Designing a minibinder against O-acetyl-ADP-ribose deacetylase

An exposed beta strand poses a chemical problem: its backbone offers hydrogen bonds that water can satisfy just as well, so a binder must also suit the surrounding side chains. Here a 66-residue minibinder meets such a strand, and the helices beside it, on a bacterial O-acetyl-ADP-ribose deacetylase. Every structure and effect described is computed, with no experimental confirmation.

Target sequence: MIKELLADAQKNKAQNAISVWRGDITTLDCDAIVNAANSTLLGGGGVDGAIHNTAGPQLLEECKTLGGCTTGAAKITYGYNLPASYIIHTVGPIYNGKVEQRLELADCYKNSLDLARKHHLHSIAFPAISTGAYAYPVDEAARIALLTCTEWINANADYGMSVVLTCFNSGVYNAYQELVKKAQNGELD

Starting binder: MEYLIAIKIIDPDDGSIIDAIFVFRDKDGNIRVLTAEKAEAEYEELAAENPDFREQYEEFKRRRRR

Predicted starting complex, target first:
Amino acid sequence: MIKELLADAQKNKAQNAISVWRGDITTLDCDAIVNAANSTLLGGGGVDGAIHNTAGPQLLEECKTLGGCTTGAAKITYGYNLPASYIIHTVGPIYNGKVEQRLELADCYKNSLDLARKHHLHSIAFPAISTGAYAYPVDEAARIALLTCTEWINANADYGMSVVLTCFNSGVYNAYQELVKKAQNGELD
Amino acid sequence: MEYLIAIKIIDPDDGSIIDAIFVFRDKDGNIRVLTAEKAEAEYEELAAENPDFREQYEEFKRRRRR
């Protein structure tokens, strides 16, 4: 079913949309999926491990050529054995409670979207960056993701980008549902 | 009003759309968020001026269960 929504977006490349979906990001055939990476870009656990396992060993060989990635920045690789054509690797903050991390997390989304546009991509799926081992509070991370993607699409409205906010678990999924309910009631700033 | 985006909540089990909002900018530049019900009530006017909204709303109708 999510694959059907993505196929429809590919047929209508100029369409802007955000979809909230709970599922395995490695199964999505978006133009790009986003990897919640560490700064080495050389693999890890969680979604990073799942992406590397599915893509196969050539991904690590390409990642070795990139020279790492700083917090908030993004770099692109081929998708190899993934259904997605490309992987965009971004490094979220390890939560420390300081407000400047909001900008670092927002930059992950913004820089990944900028990179996708630079490469002429029209569909992208994000995990919930920093909400796993990096411990960013789920409600605030979801708010940053939704607002940043919406702001980017509004600023790039003539381009056409379909965004999937992919939820590893029900906690993240419920956080997005609550944000949409708040927006319906005029309570989202 | 100028259409900006649809934000959709997808049922993880069957891929249907269980909720959606449609976001517009009014002539003063303010962001307006419409529920699916309000978007339906204003559909003909909004869709005539916004082909992208028409497509997103029709997609919502096709994939919403019930």

Each step edits the current lead, the best design so far, and is compared with it. All edits are to the binder.

In A6P/I18L, binder Ala6 on strand 1 shares a backbone hydrogen bond with target Ile18, while the binder's own Ile18, on strand 2, grazes target Tyr173 and Gln177. What happens to engagement? It is predicted to strengthen, and this becomes the current lead. Pro6 keeps the bond and adds packing on target Ala17, the likelier source of the gain, since the new leucine remains peripheral.

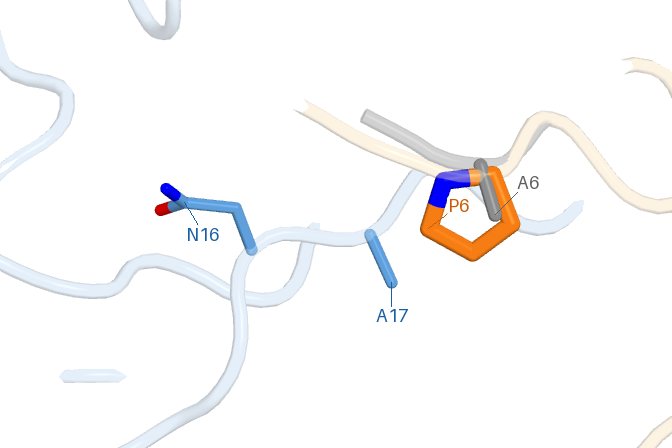
A6P near target Asn16 and Ala17, with the old side chain gray, the new one orange and target residues blue. Throughout, dashed lines are the polar contacts of just the one model drawn; the discussion ignores those that don't recur across predictions.

I7K/V33I replaces Ile7, which packs on target Ile18 and Leu146, and strand 3's Val33, which meets target Ala183. Is binding tighter or looser? Far looser, by prediction, and the model cannot place the binder reliably. A plausible cause is lysine's charge in a nonpolar spot.

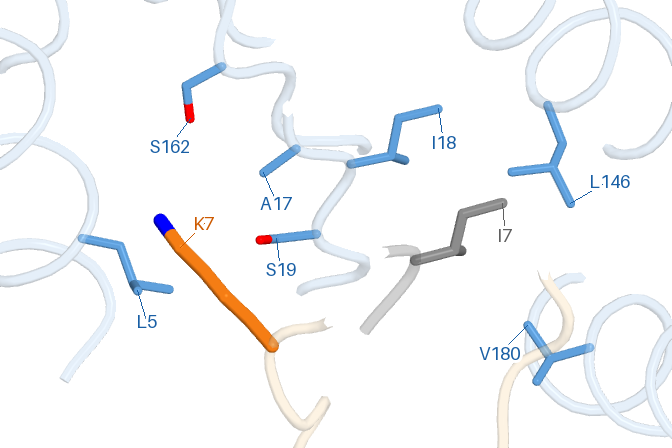
I7K laid onto the earlier design's pose, near target Ile18, Leu146 and Val180.

I9W/R63Y changes Ile9, nestled against target Val20, Tyr173, Gln177 and Val180, and helix 2's Arg63, which touches target Met1 and Leu5. What does this do to binding? It greatly impairs predicted binding. Trp9 keeps the same neighbors, but Tyr63 disengages and binder Asp19 loses its hydrogen bond to target Gln184. Tryptophan's bulk, arginine's absence or both may be responsible.

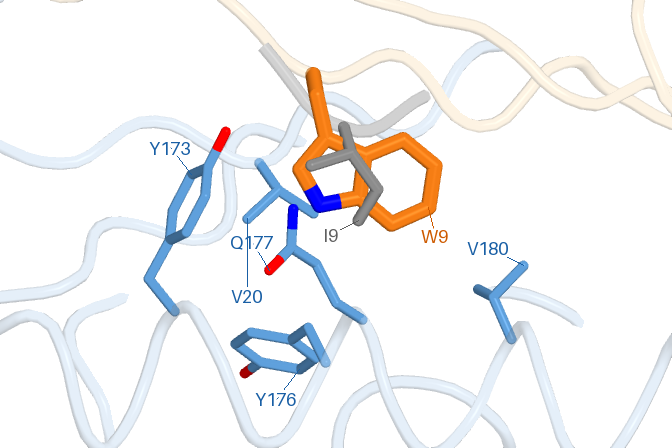
I9W among target Val20, Tyr173, Gln177 and Val180.

L18S/R25H alters two residues of strand 2: the peripheral Leu18, and Arg25, which hydrogen-bonds to both the side chain and backbone of target Asn154. Is it an upgrade? No, it is a large predicted downgrade. Ser18 makes no lasting contact, His25 loses the backbone bond, and the binder shifts. Histidine may lack the necessary reach.

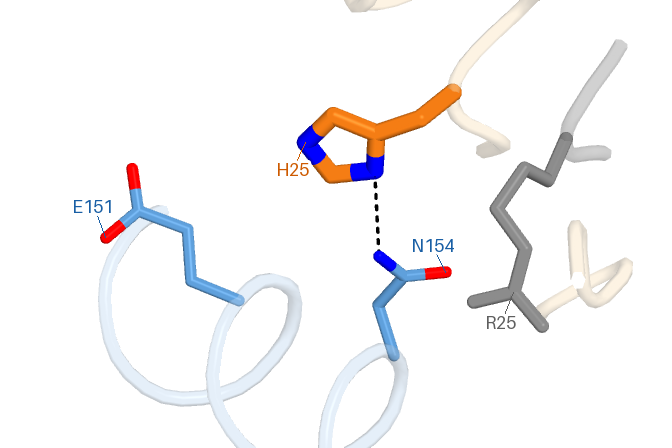
R25H near target Glu151 and Asn154.

P12L/R63K changes loop residue Pro12, resting on target Arg22, and Arg63, beside target Met1 and Leu5. Does binding survive intact? No, modelled binding weakens sharply. Leu12 adds target Tyr173, but Lys63 loses hold, suggesting that positive charge alone cannot replace arginine here.

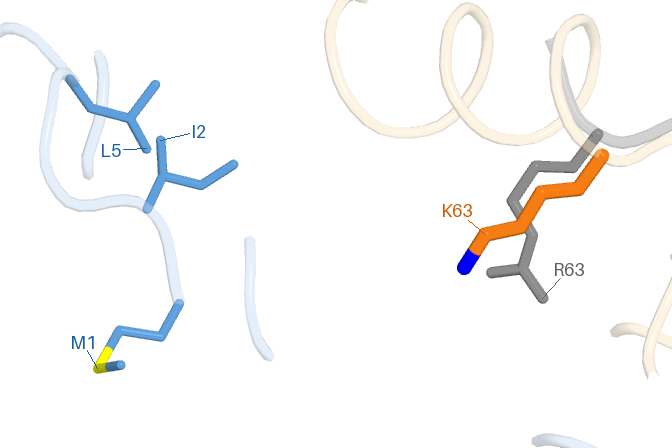
R63K near target Met1, Ile2 and Leu5.

I5A/Q56D replaces Ile5, packed on target Asn16, Ala17, Ile18, Thr150 and Ile153, and helix 2's Gln56, which hydrogen-bonds to target Gln15 and Asn16. How does engagement respond? It is expected to strengthen, giving a new lead. Ala5 keeps only Asn16 and Ile153, and Asp56 only Gln15. These losses do not explain the gain, but new contacts elsewhere might: binder Leu4 bonds to target Asn16, and binder Ile21 packs on target Val180.

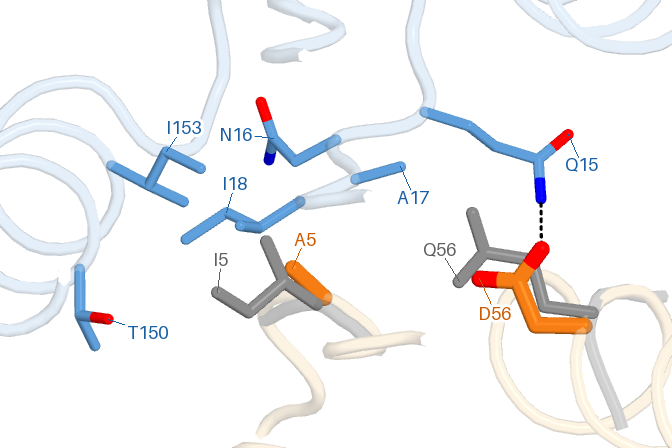
I5A/Q56D near target Gln15, Asn16 and Ile153.

V33A/D56I trims Val33, now just brushing target Ala183, and replaces Asp56, bonded to target Gln15. Will the binder hold more tightly or more loosely? More loosely, the model predicts. Ala33 stays marginal, while isoleucine cannot make the side-chain hydrogen bond, which probably matters more.

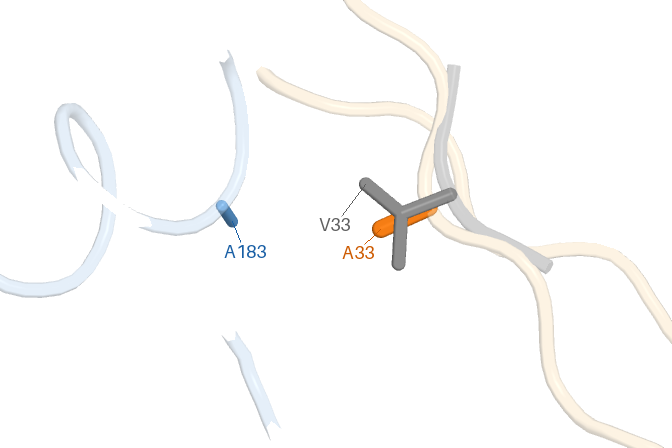
V33A beside target Ala183.

D56Y/R63M changes Asp56, the partner of target Gln15, and Arg63, which has no stable contact in this lead. What is the effect on binding? Predicted binding is badly impaired. Tyr56 merely grazes Gln15, Met63 stays unengaged, and binder Pro12 leaves target Arg22. The lost hydrogen bond may contribute, though it hardly explains so large a drop.

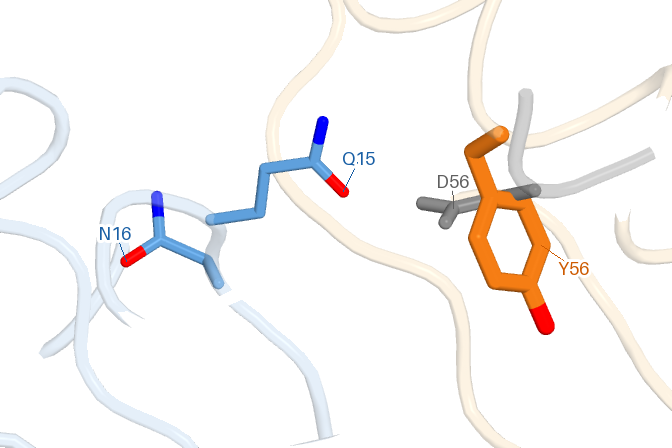
D56Y near target Gln15 and Asn16.

I7V/E59R shortens Ile7, against target Ile18 and Leu146, and reverses the charge of Glu59, unengaged on helix 2. Does it improve on the lead? No, it is a computed downgrade. Val7 keeps both neighbors, Arg59 skims target Asp8 and Asn12, and binder Ile21 leaves target Val180. With one carbon fewer, valine may fill its space less well.

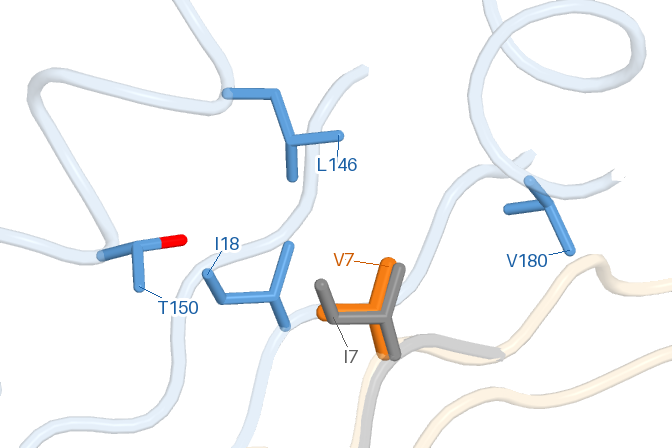
I7V near target Ile18, Leu146, Thr150 and Val180.

K8Y/P12E changes Lys8, whose backbone pairs with target Ile18 and Val20, and Pro12, on target Arg22. Is binding preserved? Yes, it is predicted to stay about the same. Tyr8 keeps the pairing and packs on target Leu5, while Glu12 forms a salt bridge with Arg22. Such exposed contacts may offer little over water.

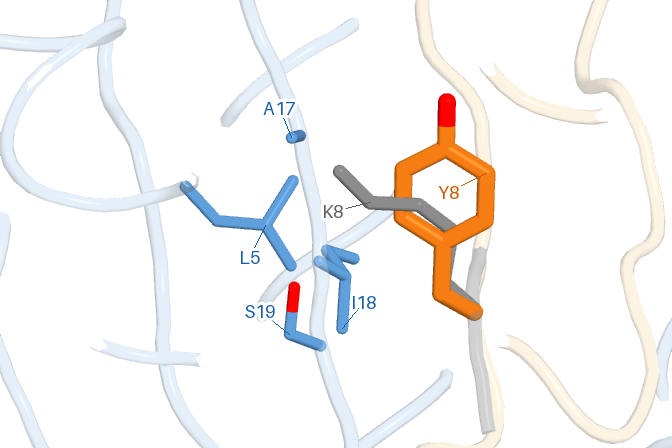
K8Y near target Leu5, Ile18 and Ser19.

A5S/D52Q/D56E alters Ala5, against target Asn16 and Ile153, and helix 2's Asp52 and Asp56, both touching target Gln15. What follows for engagement? It is predicted to weaken. Ser5 keeps its neighbors, but Gln52 only brushes target Ala14 and Glu56 disengages. A hydroxyl may suit Ile153 poorly, and glutamate may be too long for the Gln15 bond.

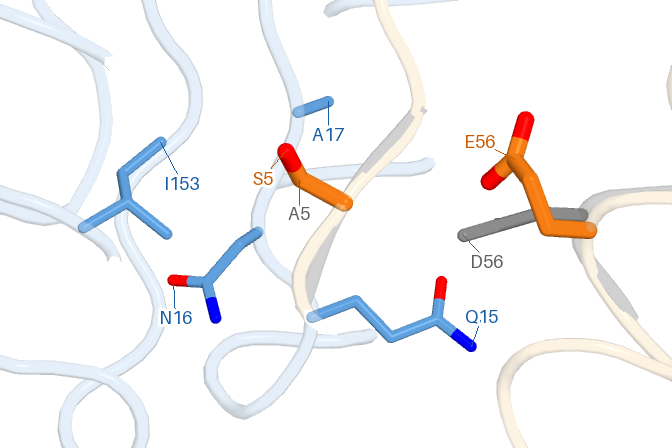
A5S and D56E near target Gln15, Asn16 and Ile153.

A5L/T35S/D52A changes Ala5, by target Asn16 and Ile153, strand 3's Thr35, on target Gln184, and Asp52, on target Gln15. Is the grip tighter or looser? Tighter, by prediction, and this becomes the lead. Leu5 extends its packing to target Ala17 and Ile18, Ser35 keeps Gln184, and Ala52 lets go. Fuller nonpolar packing is a likely reason, although no edit is tested alone.

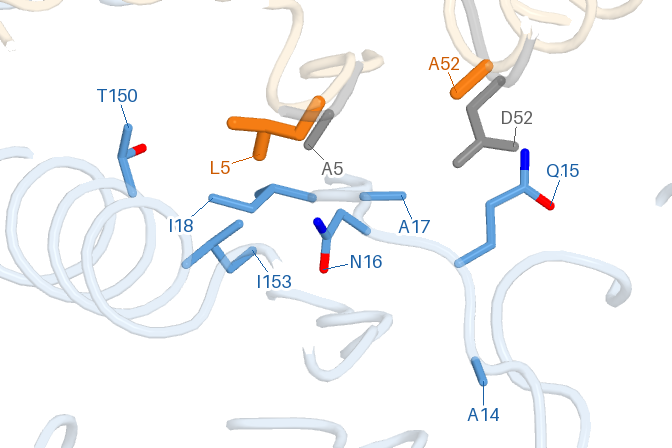
A5L and D52A near target Gln15, Ala17, Ile18 and Ile153.

L4I/L18M swaps binder Leu4, which packs on target Asn154 and bonds through its backbone to target Asn16, and binder Leu18, at the edge of target Tyr173 and Gln177. How is binding affected? Computed binding is essentially unchanged. Ile4 adds target Ile153 and Met18 stays peripheral, so both positions seem to accept similar nonpolar side chains.

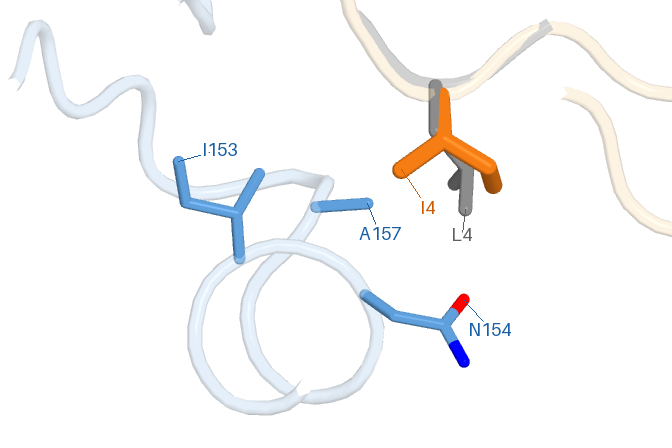
L4I near target Ile153, Asn154 and Ala157.

V33A/E59A trims Val33, which now packs on target Ala183, Gly186 and Leu188, and Glu59, close to the like-charged target Asp8. Is this an upgrade? No, it is a predicted sideways move. Ala33 loses most of its contact and Ala59 has none. Either the valine matters little, or relief of charge repulsion offsets its loss.

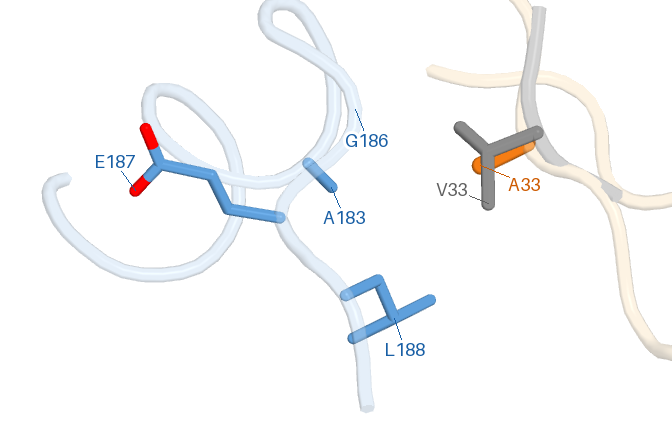
V33A near target Ala183, Gly186 and Leu188.

I9H/G15V replaces Ile9, among target Val20, Tyr173, Gln177 and Val180, and strand 2's Gly15, grazing target Glu4 and Leu5. Does binding come through intact? No, it is predicted to weaken greatly. His9 loses Tyr173 and Val180, while Val15 meets target Met1. A polar ring probably fits this largely nonpolar patch poorly, though losing glycine could also strain the binder.

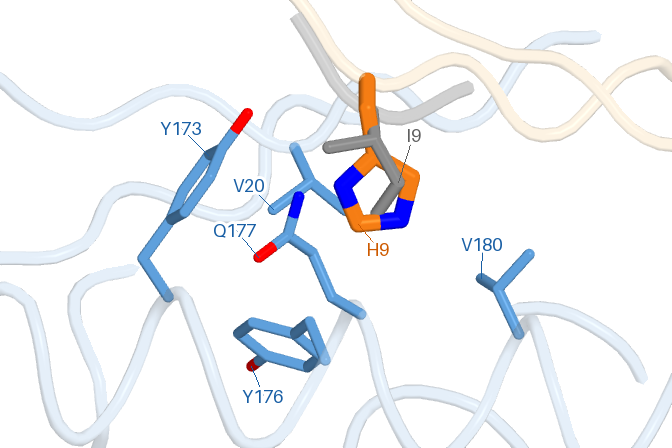
I9H among target Val20, Tyr173, Gln177 and Val180.

L5F/K8G/V33K changes binder Leu5, packed between target Ile153 and the target strand, binder Lys8, now salt-bridged to target Asp8, and Val33, by target Ala183 and Leu188. What becomes of engagement? It is expected to be much weaker. Phe5 adds target Thr150, Gly8 keeps only the backbone pairing, and Lys33 makes glancing contacts. Crowding by phenylalanine, a strand loosened by glycine and charge beside nonpolar residues are all possible causes.

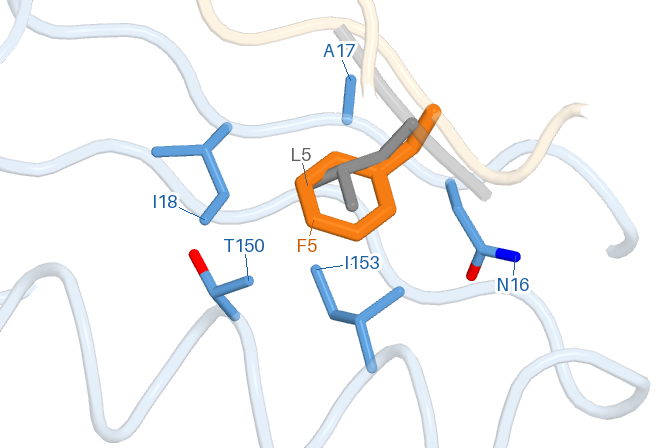
L5F near target Ile18, Thr150 and Ile153.

I9L/P12Y changes Ile9, on target Val20, Tyr173, Gln177 and Val180, and Pro12, on target Arg22. Does the variant bind more tightly or more loosely? Neither, as modelled: it binds about as well. Leu9 keeps all but Tyr173, and Tyr12 rests on Arg22. Leucine probably preserves the size and nonpolar character that this patch favors.

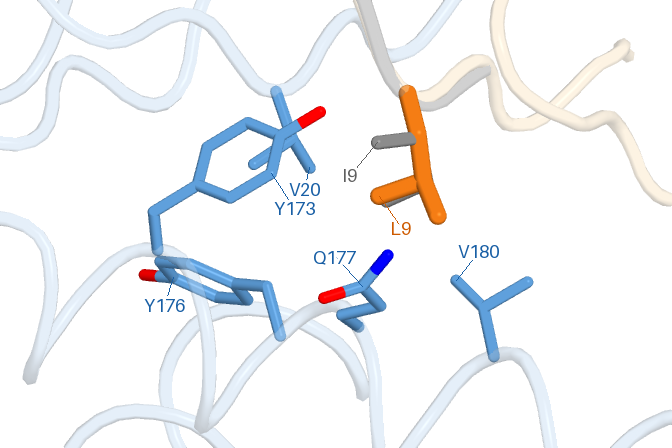
I9L among target Val20, Tyr173, Gln177 and Val180.

The best design overall is the lead reached with A5L/T35S/D52A. It carries I5L/A6P/I18L/T35S/D52A/Q56D relative to the start and is predicted to bind far better, with a confidently modelled interface.

Final binder: MEYLLPIKIIDPDDGSILDAIFVFRDKDGNIRVLSAEKAEAEYEELAAENPAFREDYEEFKRRRRR

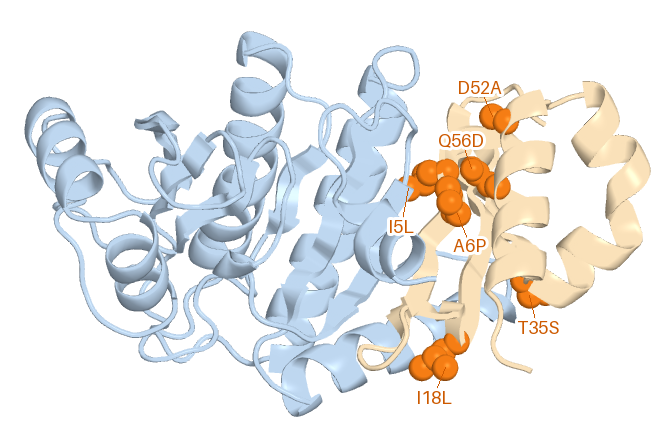
The final complex, with the target pale blue, the binder pale orange and side chains that differ from the start as orange spheres.

Because the edits come in groups, the lessons for single positions are inferences. The predictions favor a binder strand whose positions 6, 8 and 10 pair with the backbone of target Ile18 and Val20, with aliphatic side chains between them. They favor leucine at binder position 5 against target Ile153, though alanine also serves, isoleucine at 7 against target Leu146, and isoleucine or leucine at 9 against target Val20 and Val180. Proline fits at 6.

Around this core, the predictions favor binder Arg25 for target Asn154, binder Asp56 for target Gln15, and keeping Arg63 near the target's N-terminus. Binder positions 4, 8, 12 and 33 allow some variation. The changes to avoid are charged, polar or aromatic side chains at 5, 7 and 9, shortening Ile7, and replacements at 56 that give up the hydrogen bond to Gln15.